Engineer: The target is a phage protein, or possibly one domain of it: MSKAKKLSYDDIISGAKLGVDSIGQDVKHGDTVMYCDDRRGRSAILFGRIVCKMRGNYVVADMDVNVTQKLETLMDDNTSSWFSLNCMHTSSVTKVSDKFYDMWQNEQIFKI

The starting binder is an antibody Fv: VH: EVTLKESGPALVKPTQTLTLTCTFSGFSLDTVLTGVGWIRQPPGKALEWLANINRRDNKYYNPSLKNRLTISKDTSKNQVVLTMTNMDPVDTATYYCARRQESKLAVWGQGTMVTVSS VL: DIQMTQSPSSLSASVGDRVTITCLASEDLDFDIAWYQQKPGKAPKLLIYADDKLDSGVPSRFSGSGSGTDYTLTISSLQPEDFATYYCQQQWDGLWTFGGGTKVEIK

A model of the two together, with the target as the first chain:
């Protein structure tokens, strides 16, 4: 099986496809995703932005992070010290629109 | 045009410390995804990476030589300096500096020959 | 420590031959492999980066391939200016490793 093509910094910043989300949607740098976090003793819907893909997983930053600067920091070291990063399996994230996120934040979407 | 030039002594005695300076132009170490690395090549032998430093001042050393190497930069002078302690005749080599751009060494200096002998 | 084992260490070939040089990594860590050409008395010149991408101005007879631990530089039709020494190189977690080199000589 041939190796998947590697993406350069310019490819990622220009919106090259990184992969797919849990429902088969194309994912690119800066996309807003939602995911479930049950690590604090209760389930919560969390949101973040896609930085890049490392070793088959998405690196997800908090919504207030500059994702371009985060990507630059990661690539300066050419490192896979991903244990300190929020890495999500492709099946664990679902791409959403910024409008959906805004509606969620303003409680215009019924929360469960 | 990007250029790099190595400078330092051509002859060093055993046990002395070698200090090499890479002076470059056409880019700044503040450039995104940029760094400078040092590579040496003994006469007739393979390339051996020594150290590199990135724009964020992260420093990386060849593990087999890390006790002997120190790398530093002066971004305002467009210089990177390598220091190698306890020189031995087996360290006789051509020493290169090169600009790293992402994961490649796109531009190299011409190299400087350093001979270690009594 | 990651080691890059390059083979063969030397080869003899004629103009027009297809030449294949192999670089074997000691671990499968999803490397970005680069290939360099070096002629006597000169600094190395970048040919291939990111496994299979040609540097600007490099002739299309050069190609890179491979994945996992096995990487290959191919020259589809050797030219007189291609007689040189070739090196593979990887980086991982800020550490860089060159292969031992392959000297391509005229037969």

Where do they meet?

Analyst: The heavy chain (HC) covers target Y9 and an acidic helical patch containing E72, D76 and D77. The light chain (LC) meets target loops at K3, K6 and N78 to S80. Numbering is sequential along each chain. Every structure and outcome here is computed, and none is confirmed by experiment.

Engineer: With the starting design as the reference, what does HC Y60L do? That CDR-H2 tyrosine hydrogen-bonds to target D77.

Analyst: The variant comes out level in the prediction, and only a gain replaces the reference. Leucine makes no lasting contact, so the tyrosine's bond seems dispensable here.

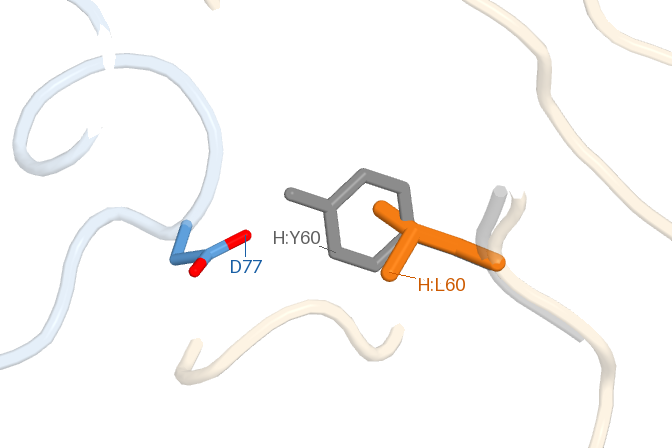
HC Y60L near target D77, with the old binder overlaid on the new pose, the old side chain gray, the new one orange and target residues blue. These views use one predicted model apiece and draw its polar contacts as dashes; only those that persist from model to model count as bonds in the text.

Engineer: What about HC L33Q+E102H with LC D93P? HC L33 rests against target Y9, M75 and D76, HC E102 bonds to the target Y9 backbone, and LC D93 bonds to target T79 and, backbone to backbone, N78.

Analyst: It is far less likely to bind, by the model, and has no reliable pose. Proline lacks an amide hydrogen and could disrupt the backbone pairing, but the three effects cannot be separated.

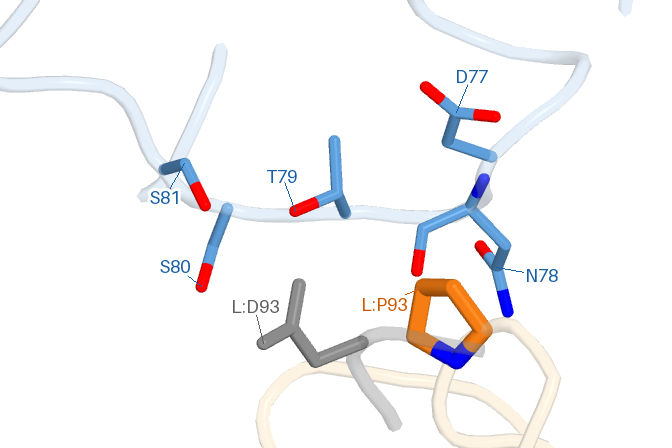
LC D93P overlaid on the earlier pose, beside target D77 to S81.

Engineer: And HC R55S with LC F31T+D32E? HC R55 forms salt bridges with target E72 and D76. Target K6 bonds to the LC F31 backbone and pairs with LC D32.

Analyst: The prediction is essentially unchanged. The serine loses both bridges, the threonine backbone bonds to target K3, and the glutamate lies against target K6. New contacts between HC N54 and target D76 may compensate.

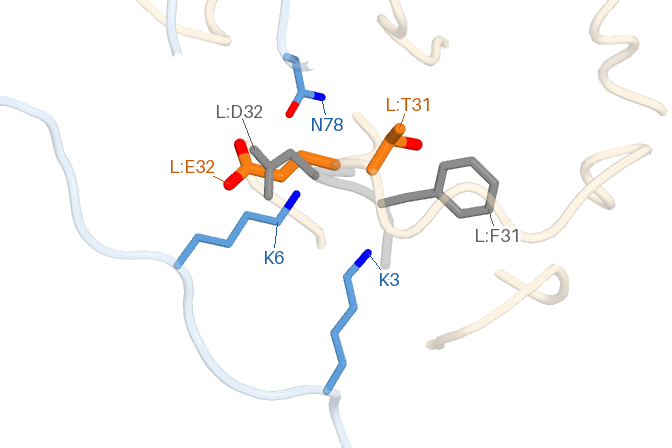
LC F31T+D32E with target K3, K6 and N78.

Engineer: HC L33G+R55H with LC D32F changes the leucine against target Y9 and M75, the arginine pairing with target E72 and D76, and the aspartate pairing with target K6. How does it fare?

Analyst: It comes out far behind in the prediction, with no dependable placement. Removing a hydrophobic side chain along with salt bridges on both chains plausibly costs too much.

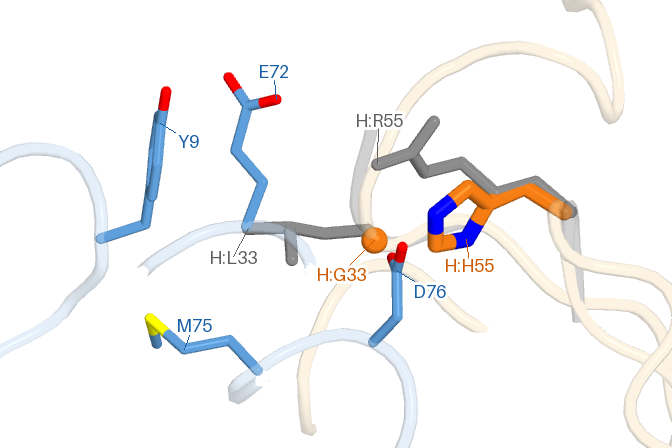
HC L33G+R55H overlaid on the earlier pose, with target Y9, E72, M75 and D76.

Engineer: HC R55A+E102T alters that same arginine and the glutamate bonded to the target Y9 backbone. What follows?

Analyst: The pair is computed to be unfavorable, and its pose is uncertain. Since serine is tolerated at HC 55 in another combination, suspicion leans toward threonine being too short to reach target Y9, though nothing isolates it.

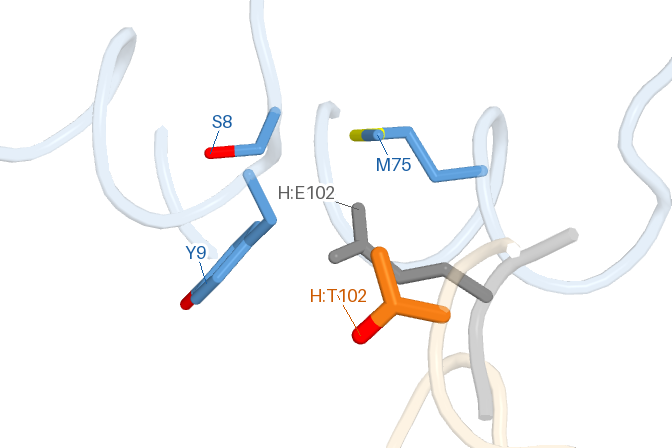
HC E102T overlaid on the earlier pose, near target S8, Y9 and M75.

Engineer: How about HC N54H with LC D32S? The asparagine hydrogen-bonds to target D77, and the aspartate pairs with target K6.

Analyst: By the model, binding is less likely, and no clear pose emerges. Histidine may fit poorly in the asparagine's space, or losing the charge opposite target K6 may matter.

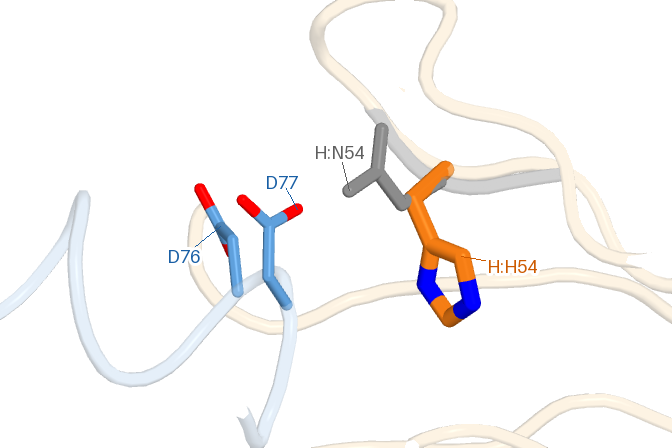
HC N54H overlaid on the earlier pose, beside target D76 and D77.

Engineer: Take HC Y60K with LC Q91H+W92E. The old residues touch target D77, N78 and S80, respectively.

Analyst: This is computed to be about neutral. The lysine lies against target D77, while neither new LC residue keeps a stable contact. The original LC pair may contribute little, or the lysine may offset its loss.

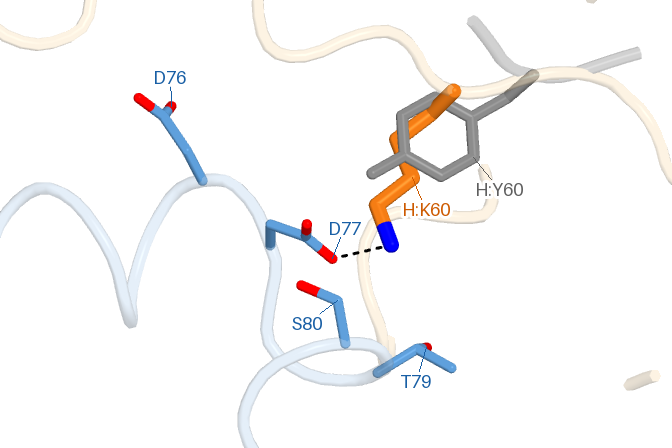
HC Y60K with target D76, D77, T79 and S80.

Engineer: What of HC R56K alone? The arginine presses against target T73 and hydrogen-bonds to it.

Analyst: It is about as likely to bind, by the model, so the starting design remains the reference. Lysine keeps the charge and the bond to target T73, which probably suffices.

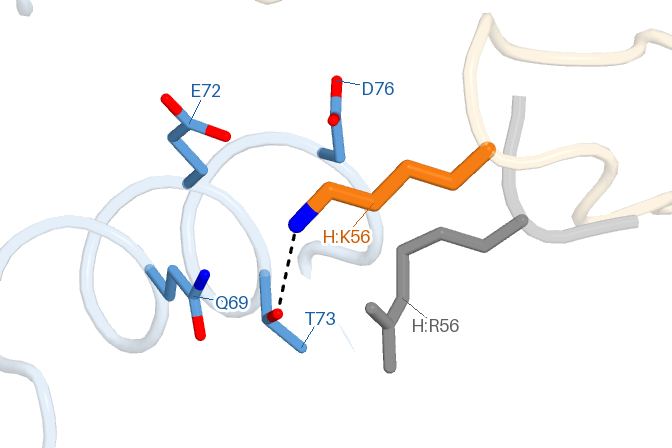
HC R56K with target Q69, E72, T73 and D76.

Engineer: And LC W92Y, in CDR-L3, where tryptophan rests on target S80?

Analyst: That comes out ahead in the prediction and becomes the reference. Tyrosine only grazes target D77 and N78, while LC D30 gains contact with target R55. The smaller ring may let neighboring loops settle, but its own contacts do not explain the gain.

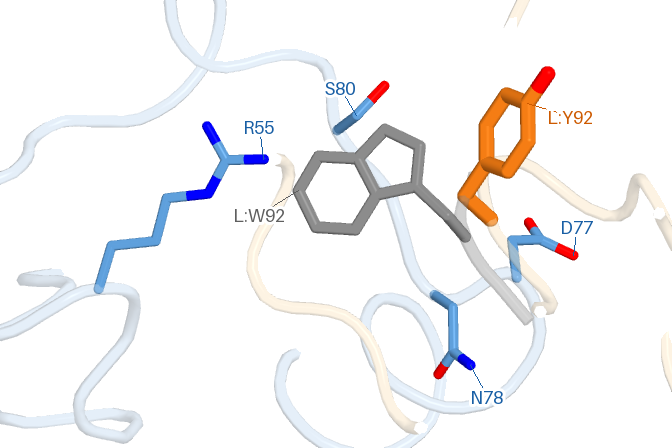
LC W92Y with target R55, D77, N78 and S80.

Engineer: Consider HC R100Y with LC D30R+D52G. HC R100 bonds to the backbone of target M75 and D76, LC D30 lies against target R55, and LC D52 has no regular partner.

Analyst: The combination is computed to be unfavorable, without a trustworthy pose. Tyrosine may fail to replace arginine's bonds to the backbone carbonyls, and a positive charge at LC 30 could repel target R55.

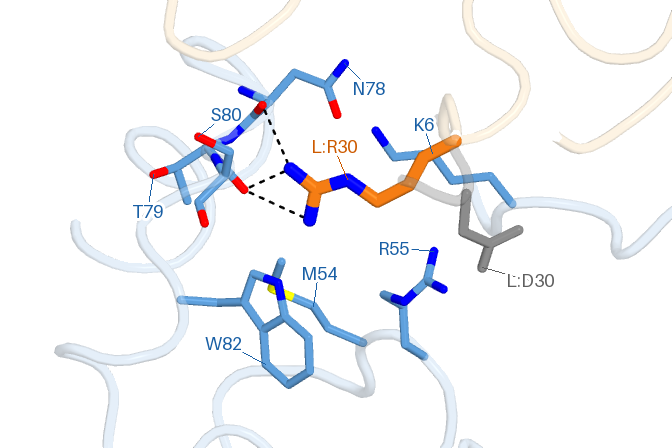
LC D30R overlaid on the earlier pose, near target K6, R55 and N78.

Engineer: What does HC V32P+N58K do? The CDR-H1 valine touches target Y9 and E72, and the CDR-H2 asparagine just brushes target D77.

Analyst: The model makes this variant more likely to bind, and both substitutions carry forward. Proline sits against target E72, lysine reaches target D77, and HC N54 gains a bond to the target D76 backbone. Proline may steady its loop while lysine complements the acidic patch, but neither can be credited alone.

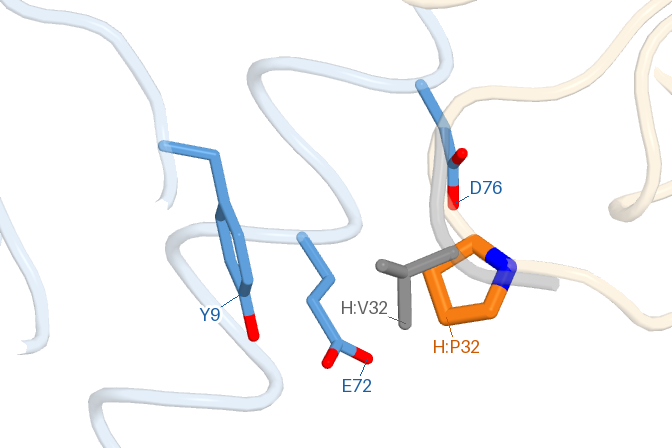
HC V32P with target Y9, E72 and D76.

Engineer: Suppose HC K58N is joined by LC D30W+D32Q. The lysine contacts target D77, and both aspartates now form salt bridges with target K6.

Analyst: It falls behind in the prediction. The pose shifts, the asparagine loses contact, tryptophan meets target C52 and M54, and glutamine bonds to the target K6 backbone. Giving up complementary charges on both chains is a likely cost.

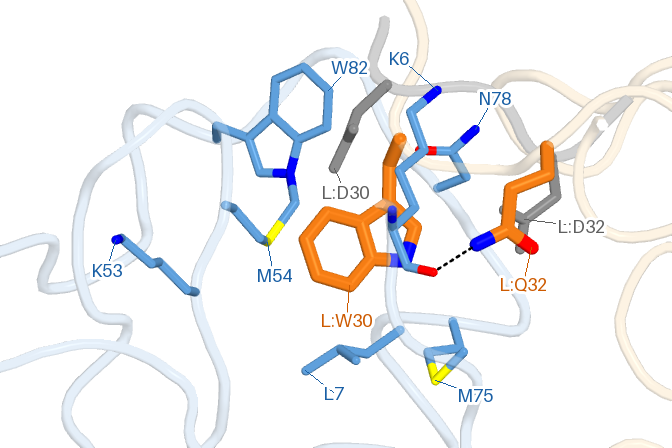
LC D30W+D32Q near target K6, M54 and N78, with the old binder overlaid on the new pose.

Engineer: And HC R55H with LC Q91L? The arginine bridges to target E72 and D76, and the glutamine's backbone bonds to target N78.

Analyst: Together they are computed to be unfavorable. Leucine keeps the backbone bond, but histidine scarcely reaches target E72. The lost salt bridges may be responsible, although the tolerated serine variant suggests their value depends on context.

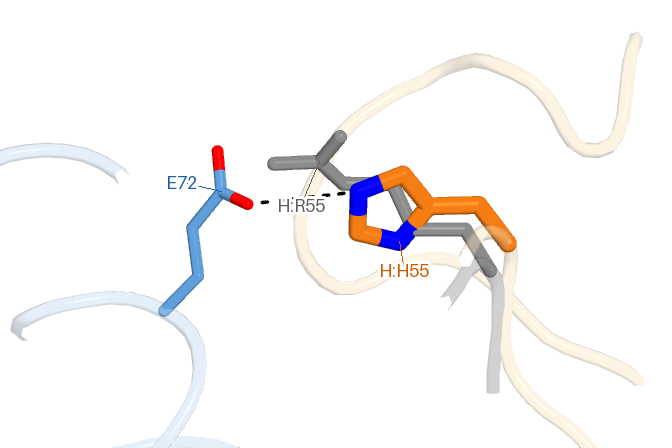
HC R55H near target E72, with the old binder overlaid on the new pose.

Engineer: What about HC L33V with LC K53E+Q91L? HC L33 contacts target Y9, M75 and D76, LC K53 skims target K5 and K6, and LC Q91 has that backbone bond to target N78.

Analyst: This variant comes out ahead in the prediction and is the new reference. Valine retains contact with target Y9 and M75 and the backbone bond to D76. Glutamate lies against target K5, and leucine keeps the bond to target N78. HC R56 also gains a salt bridge with target D76. Reversing the charge beside the target lysines plausibly helps, though the three substitutions share the result.

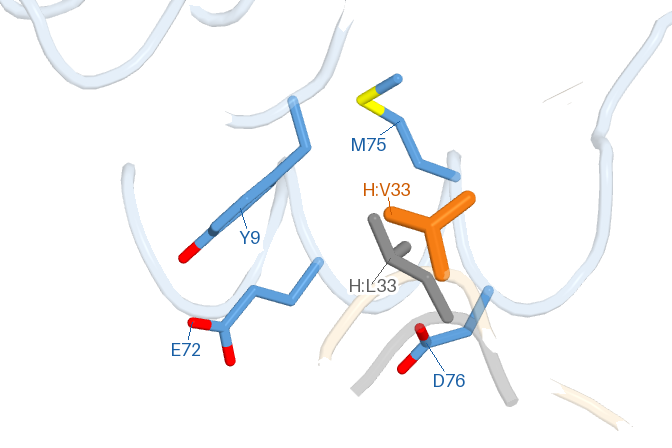
HC L33V with target Y9, E72, M75 and D76.

Engineer: HC P32V+V33L with LC L91Q restores three starting residues. At present the proline touches target Y9, the valine target Y9, M75 and D76, and the leucine target N78. What happens?

Analyst: Binding becomes less likely, by the model. Both restored HC residues add contact with target E72, and glutamine bonds to the backbone of target D76 and D77. HC N54, however, trades its bonds to target D77 and the D76 backbone for one to the D76 side chain. At least one replaced residue apparently fits better, despite touching less.

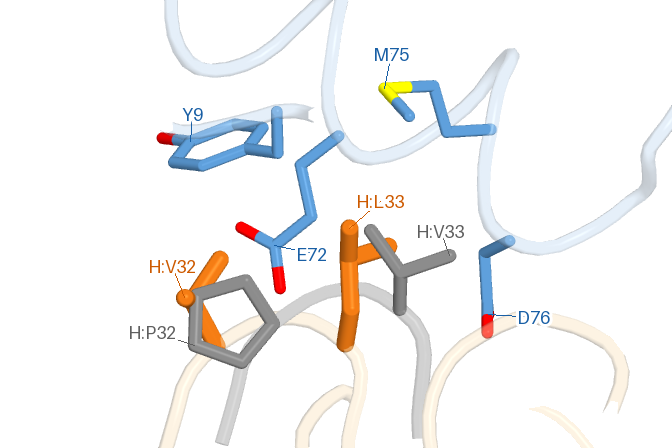
HC P32V+V33L with target Y9, E72, M75 and D76.

Engineer: How does LC L29K+L91K fare? LC L29 lightly touches target R55, and the LC L91 backbone bonds to target N78.

Analyst: In the prediction it comes out behind. The pose moves, with LC K29 grazing target N78 and LC K91 bonding to the backbone of target M75 and D76. HC V33 and N54 lose hydrogen bonds to the acidic patch, so the lysines may be displacing the binder from a better arrangement.

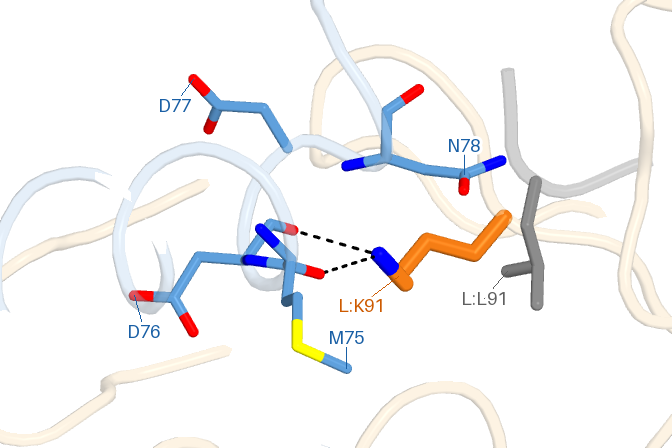
LC L91K with target M75, D76, D77 and N78.

Engineer: Which design is best overall?

Analyst: The one carrying HC V32P+L33V+N58K and LC K53E+Q91L+W92Y. It comes out far ahead of the start in the prediction, with moderate confidence in its interface. Its sequence is: VH: EVTLKESGPALVKPTQTLTLTCTFSGFSLDTPVTGVGWIRQPPGKALEWLANINRRDKKYYNPSLKNRLTISKDTSKNQVVLTMTNMDPVDTATYYCARRQESKLAVWGQGTMVTVSS VL: DIQMTQSPSSLSASVGDRVTITCLASEDLDFDIAWYQQKPGKAPKLLIYADDELDSGVPSRFSGSGSGTDYTLTISSLQPEDFATYYCQQLYDGLWTFGGGTKVEIK

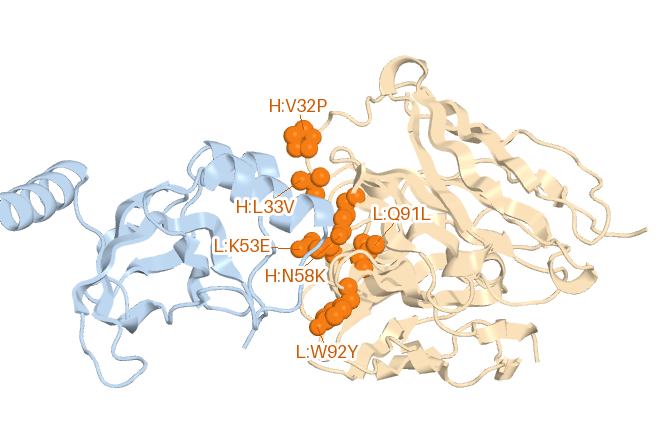
The final complex, with the target pale blue, the binder pale orange and side chains that differ from the start as orange spheres.

Engineer: So what does this target want from a binder?

Analyst: The predictions favor compact nonpolar residues, HC P32 and V33, against the patch formed by target Y9 and M75. Around target E72, D76 and D77, they favor hydrogen-bond donors and positive charges, supplied by HC N54, R55, R56 and R100, while HC E102 holds the target Y9 backbone. HC 56 accepts lysine, and HC 60 tolerates change.

On the other side, they favor acidic LC D30, D51 and E53 facing target K3, K5 and R55. LC 91 to 94 follow target D77 to S81, largely through backbone bonds, and tyrosine at LC 92 is the only substitution computed to be favorable on its own.

The predictions disfavor variants with glycine or glutamine at HC 33, histidine at HC 54 or 55, or replacements of HC R100 or E102. The same holds for arginine or tryptophan at LC 30, lysines at LC 29 and 91, and proline at LC 93. All of these appear only in combinations, so each individual warning remains an inference.